# Fitting a minibinder to a molybdopterin oxidoreductase

How can a small protein grip a surface where charged, polar and greasy groups lie side by side? This site, on a molybdopterin oxidoreductase from Spirochaetota, mixes arginines and a lysine with threonines, valines and a proline. Covering it means finding a fit for its hydrocarbon while compensating polar groups for the water they lose.

Target sequence, possibly one domain of the enzyme: MNGGRQSEGRELVCIACPVGCRLRVFQEQGEIRVQGNQCEKGDTYGREELLAPRRVVTATVRLAGSALRRLPVKTHRPLPREHITALLTEASRLEVQAPVARGQVLLGDFLGTGVDLVATRTVPAYDR

Starting binder, 66 residues: SVEKILELLAELGIPPPIKLEEEYEYDGGVFYIFVRDKEESGDDKSYYIAAFYEDDKLQFLNIDVD

Modelled complex:
């Protein structure tokens, strides 16, 4: 993933359409350029990725004590892009015990950013 | 958009069977939660996919393996 960023900019997989194009997105003289897209959706997606220094992050975390085995979670506000990998890594190690309330904070003020990771739904405890 | 996510997952090496477990609104957008259960697929692990859409644009797609 991490590679040379010389004239290439960022490399990413487009998730705006079913093709999943490998894109190269870079900025030149204040203009955004996208290479590798096979449709207009890929071009738009690549431009938005480069211009959005903060992103809402979603994940699932391990959930114990319920019929549901993983809990969908989301940052309650956009997280700086440079912290996304760290957040997903932390989420992958998290185990939450049911019951869980919608909006419950699971990781607070992640890396001092003021961004919380919260549960996006309520999940009752299994048999409890 | 469900069909588009399923096509993307297949291209990423996560083919059917995949079940849409949940679809619900949250915080101004829509969550789609998919599961590829190892008991059904015969794989070594289950895949949990969370996709969040806002204004008909996919904002984030997360794939967790268990």
């Amino acid at each position: 993933m991490n590679g040379g960023r010389q004239s290439e900019g960022r490399e990413l997989v487009c998730i705006a359409c079913p093709v999943g194009c490998r894109l190269r997105v870079f900025q030149e003289q204040g203009e955004i350029r996208v290479q590798g897209n096979q449709c207009e959706k890929g071009d738009t997606y690549g431009r938005e990725e480069l211009l959005a220094p903060r992103r809402v992050v979603t994940a699932t975390v391990r959930l114990a004590g319920s019929a549901l085995r993983r809990l969908p979670v989301k940052t309650h506000r956009p997280l700086p892009r440079e912290h996304i990998t760290a957040l997903l890594t932390e989420a992958s190690r998290l185990e939450v015990q049911a019951p869980v309330a919608r909006g419950q904070v699971l990781l607070g003020d992640f890396l001092g950013t003021g961004v919380d990771l919260v549960a996006t739904r309520t999940v009752p405890a299994y048999d409890r | 958009s469900v069909e588009k996510i399923l096509e993307l997952l297949a291209e990423l090496g996560i083919p059917p069977p995949i079940k849409l477990e949940e679809e619900y609104e949250y915080d101004g957008g829509v969550f789609y939660i998919f599961v590829r259960d190892k008991e059904e697929s015969g794989d070594d692990k289950s895949y949990y996919i969370a996709a969040f859409y806002e204004d008909d644009k996919l904002q984030f797609l997360n794939i967790d393996v268990d």

All structures and binding outcomes described here are computational predictions and have not been measured in a laboratory. Each variant is built on, and compared with, the best design so far, called the template. Changes are always in the binder.

## The sheet and its flanking loop

Problem: Binder Ile33 rests against target Pro72, and binder Asp64 hydrogen-bonds to target Thr60, including its backbone. What does Ile33Tyr/Asp64Pro do?

Solution: The calculation strongly disfavors it and finds no reliable binding arrangement. Proline lacks both the carboxylate and the backbone NH, so it may disrupt the fourth strand, while tyrosine may crowd the interface. Either could be responsible.

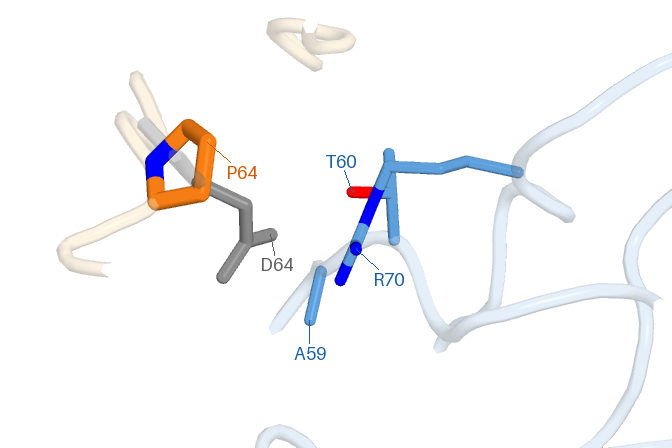
Asp64Pro near target Ala59, Thr60 and Arg70, with the old side chain gray, the new one orange and target residues blue. Only one of the repeated predictions is pictured each time, with dashes for its possible hydrogen bonds; a bond that most other predictions lack is treated as absent in the text.

Problem: Asp27, in a binder loop, forms a salt bridge with target Lys74. How does Asp27Tyr compare?

Solution: It is a poorer predicted binder, with an uncertain placement. A neutral ring cannot replace the charge pairing, which probably explains the loss.

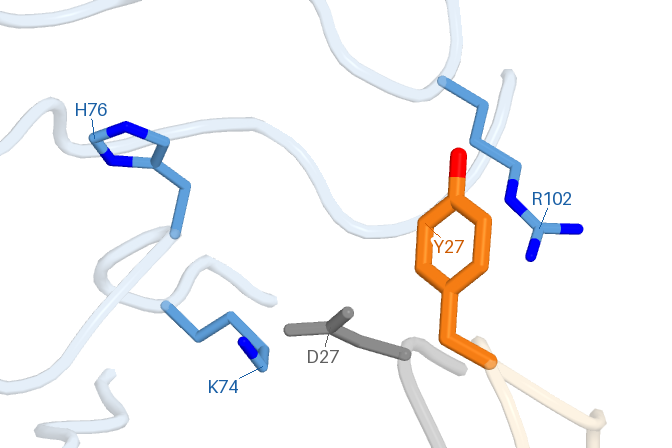
Asp27Tyr with target Lys74, His76 and Arg102.

Problem: Binder Tyr26 lies against target Lys74, Arg102 and Thr120, and binder Ala50 grazes target residues 58 to 60. Binder Asp37 and Lys57 have no consistent partners. What follows from Tyr26Lys/Asp37Glu/Ala50Ser/Lys57Tyr?

Solution: Predicted affinity is much lower, and no dependable complex emerges. Lys26 is a plausible culprit, since it replaces a ring with a positive charge beside two others, but the four changes cannot be separated.

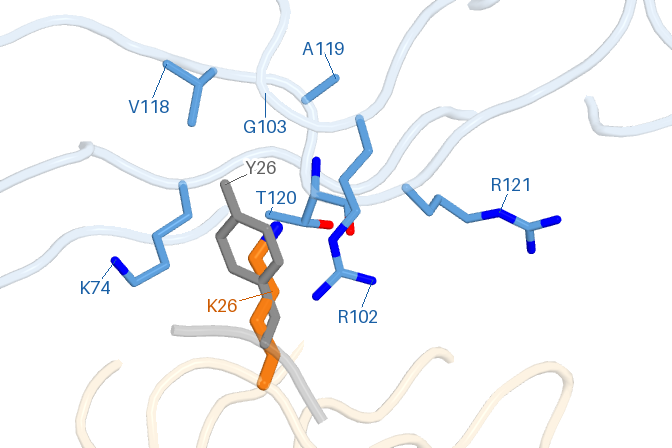
Tyr26Lys among target Lys74, Arg102 and Thr120.

## The surface around target Thr58 and Pro72

Problem: Phe31, on the binder's second strand, contacts target Thr58, Lys74 and Thr120. What is expected of Phe31Gln?

Solution: It is strongly favored by the calculation and becomes the template. Gln31 hydrogen-bonds to target Thr58, Thr120 and the Val73 backbone, probably satisfying polar groups that the ring could only cover. The binder shifts, bringing its Ala50 against target Thr58 and Ala59, although its Tyr24 loses a hydrogen bond to target Thr120.

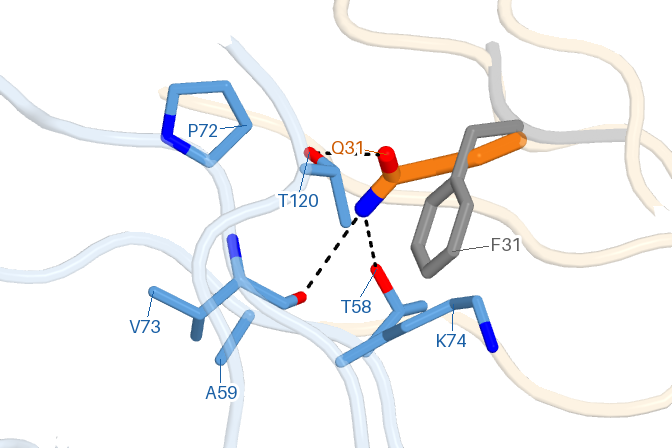
Phe31Gln with target Thr58, Val73, Lys74 and Thr120.

Problem: Binder Ile33 meets target Pro72, while binder Ala50 now sits against target Thr58 and Ala59. How does Ile33Leu/Ala50Leu fare?

Solution: It underperforms badly in silico, with no convincing docked position. Leucine adds three carbons at position 50, perhaps more than this arrangement can accommodate.

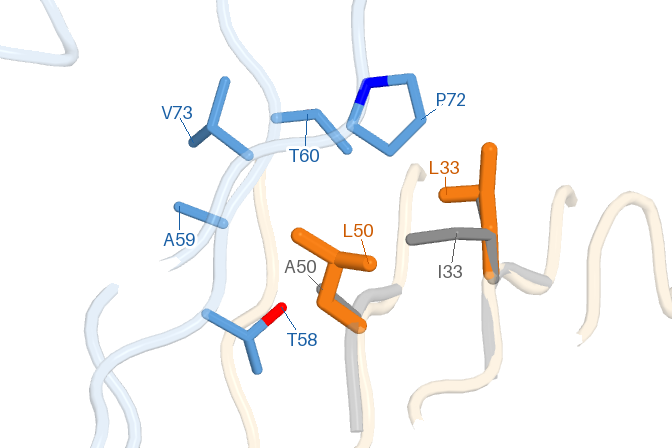
Ile33Leu/Ala50Leu near target Thr58, Ala59, Thr60 and Pro72.

Problem: What happens with Ala50Leu alone, replacing the methyl group beside target Thr58 and Ala59?

Solution: This too is expected to hurt greatly, and the complex is again poorly defined. Leu50 is therefore enough to cause the loss in this template, possibly by crowding the hydrogen-bond network of binder Gln31.

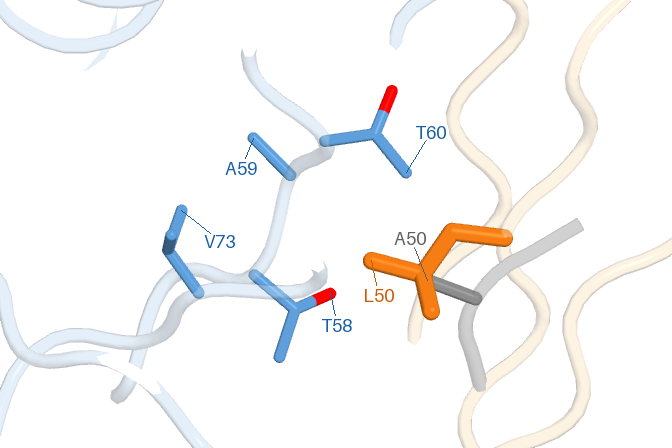
Ala50Leu with target Thr58, Ala59, Thr60 and Val73.

Problem: Binder Glu22 pairs with target Arg121, and Gln31 bonds to target Thr58, Val73 and Thr120. Binder Ile33 touches target Pro72, and Ala50 touches target Thr58 and Ala59. What about Glu22Asp/Gln31Phe/Ile33Leu/Ala50Leu?

Solution: This is a better predicted binder, and all four changes enter the template. Asp22 keeps the salt bridge and Phe31 recovers its original contacts. As the binder repositions, Leu33 reaches target Leu68 and Pro72, and Leu50 meets target Thr60 and Pro72. The leucines may work with Phe31 as a continuous nonpolar patch, though Asp22 could also contribute.

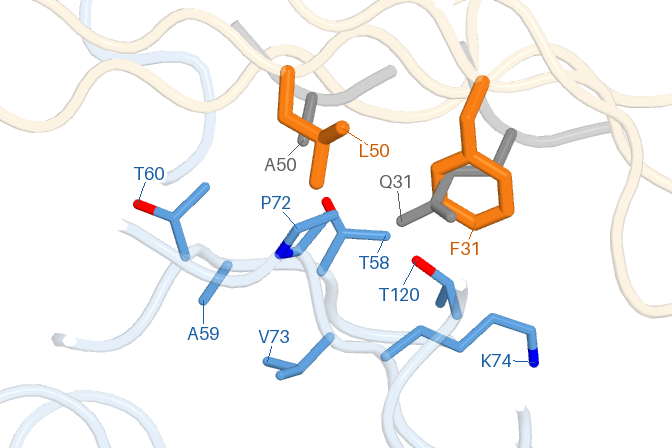
Gln31Phe/Ala50Leu with target Thr58, Thr60, Pro72, Lys74 and Thr120.

## The first and fourth strands

Problem: Binder Tyr26 contacts target Lys74, Arg102, Val118 and Thr120, and binder Leu33 contacts target Leu68 and Pro72. How does Tyr26Asp/Leu33Met perform?

Solution: Its predicted affinity is far lower. In a shifted complex, Asp26 forms salt bridges with target Lys74 and Arg102 but gives up the ring's packing, and Met33 retains only target Pro72. The new charge pairs apparently cannot repay the lost surface contact.

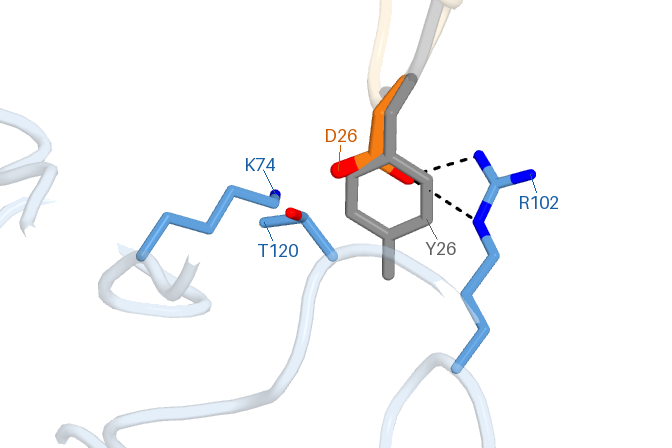
Tyr26Asp with target Lys74, Arg102 and Thr120.

Problem: Binder Phe31 covers target Thr58, Lys74 and Thr120, and binder Phe60 also leans on target Thr58. What is the effect of Phe31Leu/Phe60Lys?

Solution: The calculation disfavors it by a wide margin. Lys60 hydrogen-bonds to the target Thr58 backbone, but Leu31 no longer reaches target Lys74. The binder moves, and its Tyr24 and Tyr26 lose contacts. Reduced packing or an added positive charge near this basic site could be to blame.

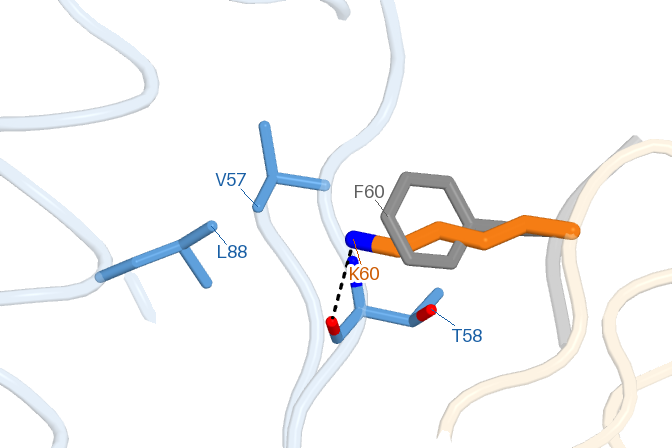
Phe60Lys beside target Val57, Thr58 and Leu88.

Problem: Binder Tyr24 hydrogen-bonds to target Thr120 and packs against it and Arg121, while binder Phe60 touches target Thr58. Where does Tyr24Thr/Phe60Gln stand?

Solution: It outperforms the template in silico and replaces it. Thr24 makes only glancing contact. With the binder resettled, Gln60 hydrogen-bonds to the backbone of target Val56 and Thr58 and to the Thr58 side chain, and lies against target Val57. Its neutral amide, both donor and acceptor, probably suits this exposed backbone, although Thr24 may share the credit.

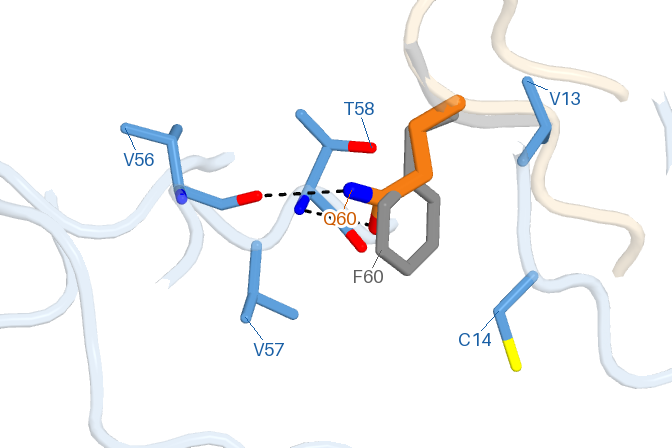
Phe60Gln with target Val56, Val57 and Thr58.

Problem: Binder Leu50 contacts target Ala59, Thr60 and Pro72, and binder Gln60 bonds to target Val56 and Thr58. What does Leu50Met/Gln60Leu bring?

Solution: It is a much poorer predicted binder, and the model cannot place it with confidence. Leucine cannot make the amide's hydrogen bonds, and flexible methionine may fit less snugly. Their separate costs are unknown.

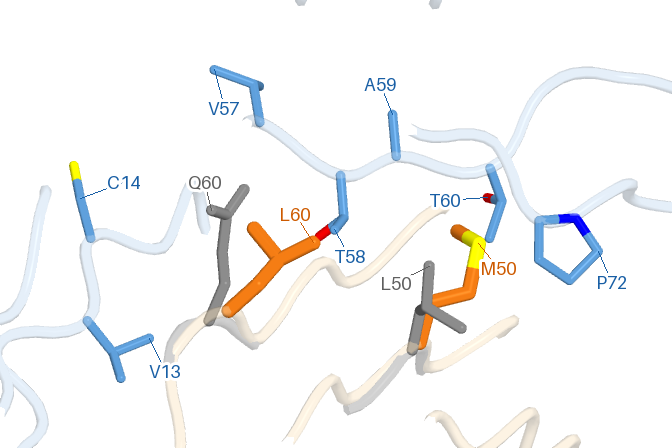
Leu50Met/Gln60Leu near target Val57, Thr58, Thr60 and Pro72.

## The middle of the sheet and its margins

Problem: Binder Phe31 now rests on target Lys74 and Thr120. How does Phe31Gln fare in this template?

Solution: Here it is expected to hurt considerably. Gln31 bonds only to target Thr120, missing Thr58 and Val73, and binder Asp27 loses its salt bridge to target Lys74 as the complex shifts. Neighboring Leu50, which now touches target Thr58, may obstruct the network that formed beside Ala50. The same change can have opposite effects in different surroundings.

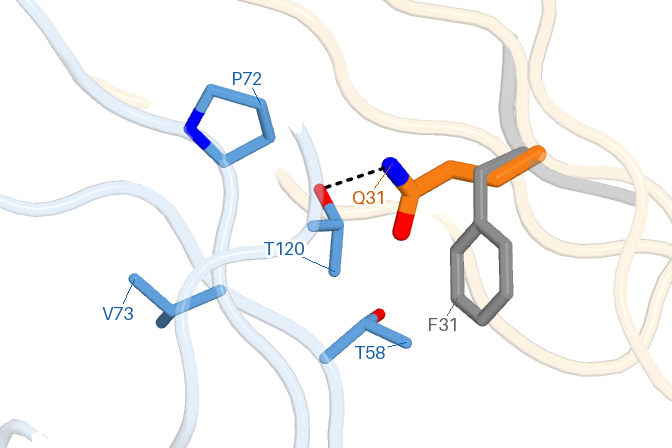
Phe31Gln with target Thr58, Pro72, Val73 and Thr120.

Problem: Binder Leu58 brushes target Glu11, and binder Gln60 hydrogen-bonds to target Val56 and Thr58. What results from Leu58Arg/Gln60Phe?

Solution: Predicted affinity falls sharply. The binder moves, with Arg58 pairing with target Glu49 and Phe60 lying against target Arg55. Losing the glutamine's bonds probably outweighs these gains, though arginine may carry its own cost.

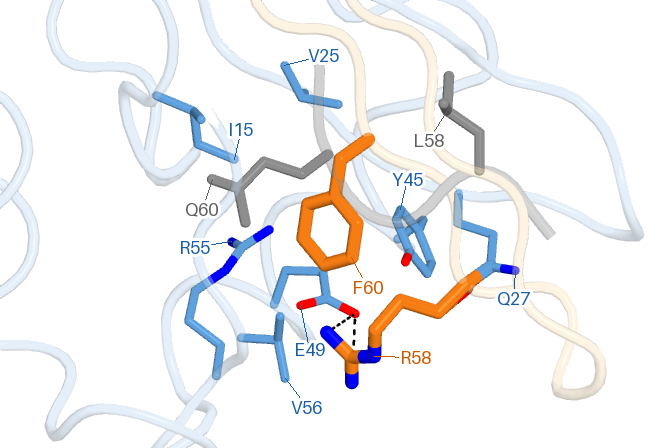
Leu58Arg/Gln60Phe with target Glu49, Arg55 and Val56.

Problem: Binder Tyr48 lies along target Arg69 and Arg70, while binder Leu58 only skims target Glu11. How does Tyr48Val/Leu58Met compare?

Solution: It underperforms in silico. In the altered fit, Met58 picks up target Ile15, but Val48 keeps only target Arg70. A broad aromatic face probably serves two arginines better than a short branched side chain does.

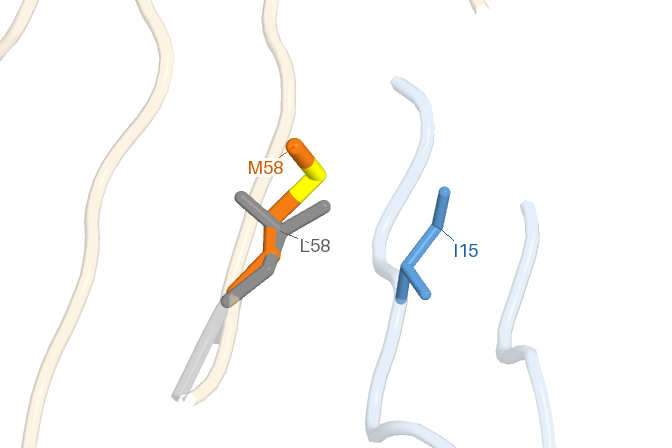
Leu58Met beside target Ile15.

Problem: Binder Tyr26 packs against target Lys74, Arg102 and Thr120. What does Tyr26Glu do on its own?

Solution: The calculation heavily disfavors it. Glu26 forms salt bridges with both basic residues but packs only against target Lys74. With lysine, aspartate and glutamate all appearing in poorer variants, the ring's shape seems to matter more than charge. Exposed salt bridges often yield little because water competes for both partners.

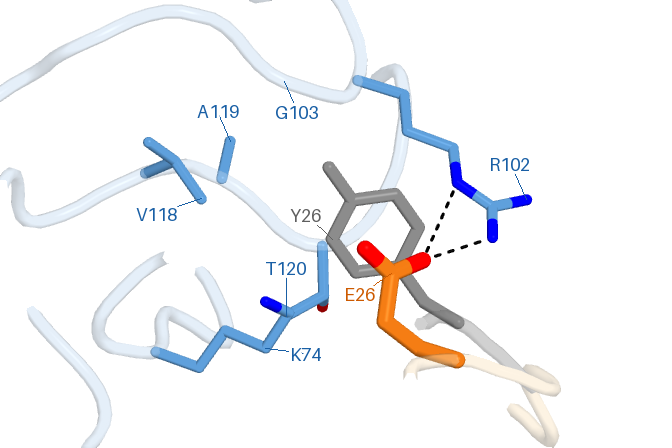
Tyr26Glu with target Lys74, Arg102 and Thr120.

Problem: Binder Ile63 makes faint contact with target Ala16. What is predicted for Ile63Val?

Solution: Predicted affinity is essentially unchanged, and the template stays. Val63 only grazes target Cys14, Ile15 and Ala16. A shift adds a few contacts along the fourth strand but separates binder Phe52 from target Val56, so the effects may cancel.

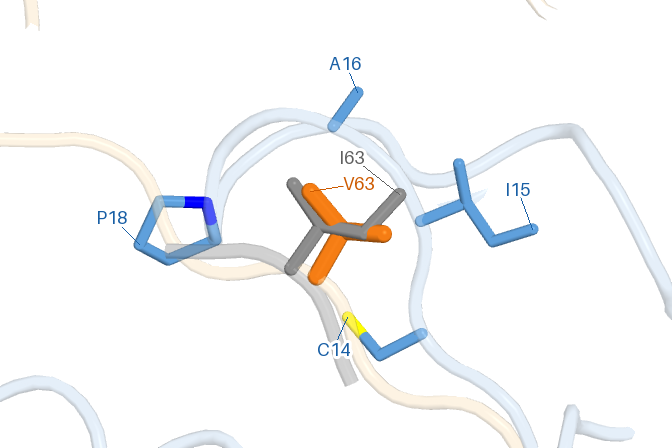
Ile63Val near target Cys14, Ile15 and Ala16.

## The interface as a whole

The best design carries Glu22Asp/Tyr24Thr/Ile33Leu/Ala50Leu/Phe60Gln, with Phe31 restored. It is a far better predicted binder than the start, and its interface is modelled with confidence.

Final sequence: SVEKILELLAELGIPPPIKLEDETEYDGGVFYLFVRDKEESGDDKSYYILAFYEDDKLQQLNIDVD

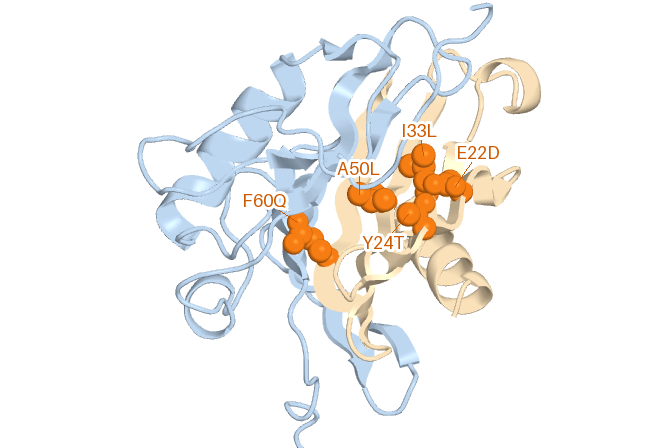
The final complex, with the target pale blue, the binder pale orange and side chains that differ from the start as orange spheres.

The predictions favor aromatic rings against the target's long basic side chains: binder Tyr26 at target Lys74 and Arg102, and probably binder Tyr48 at target Arg69 and Arg70. Acidic groups complement them, with binder Asp22 pairing with target Arg121, Asp27 with target Lys74, and Asp64 and Asp66 with target Arg70.

In the center, they favor a nonpolar set of binder Phe31, Leu33, Leu50 and Phe52. Beside it, the target stretch from Val56 to Thr60 takes hydrogen bonds from binder Gln60, Asn62 and Asp64. Support for Gln60 is consistent, although it was never changed alone. Binder position 63 accepts isoleucine or valine.

The calculations advise against replacing Tyr26 with a charged residue, removing the acid at position 27, or giving up the amide at position 60. They also disfavor combining Gln31 with Leu50: glutamine does well alongside alanine, and phenylalanine alongside leucine, so these two binder positions are best chosen together.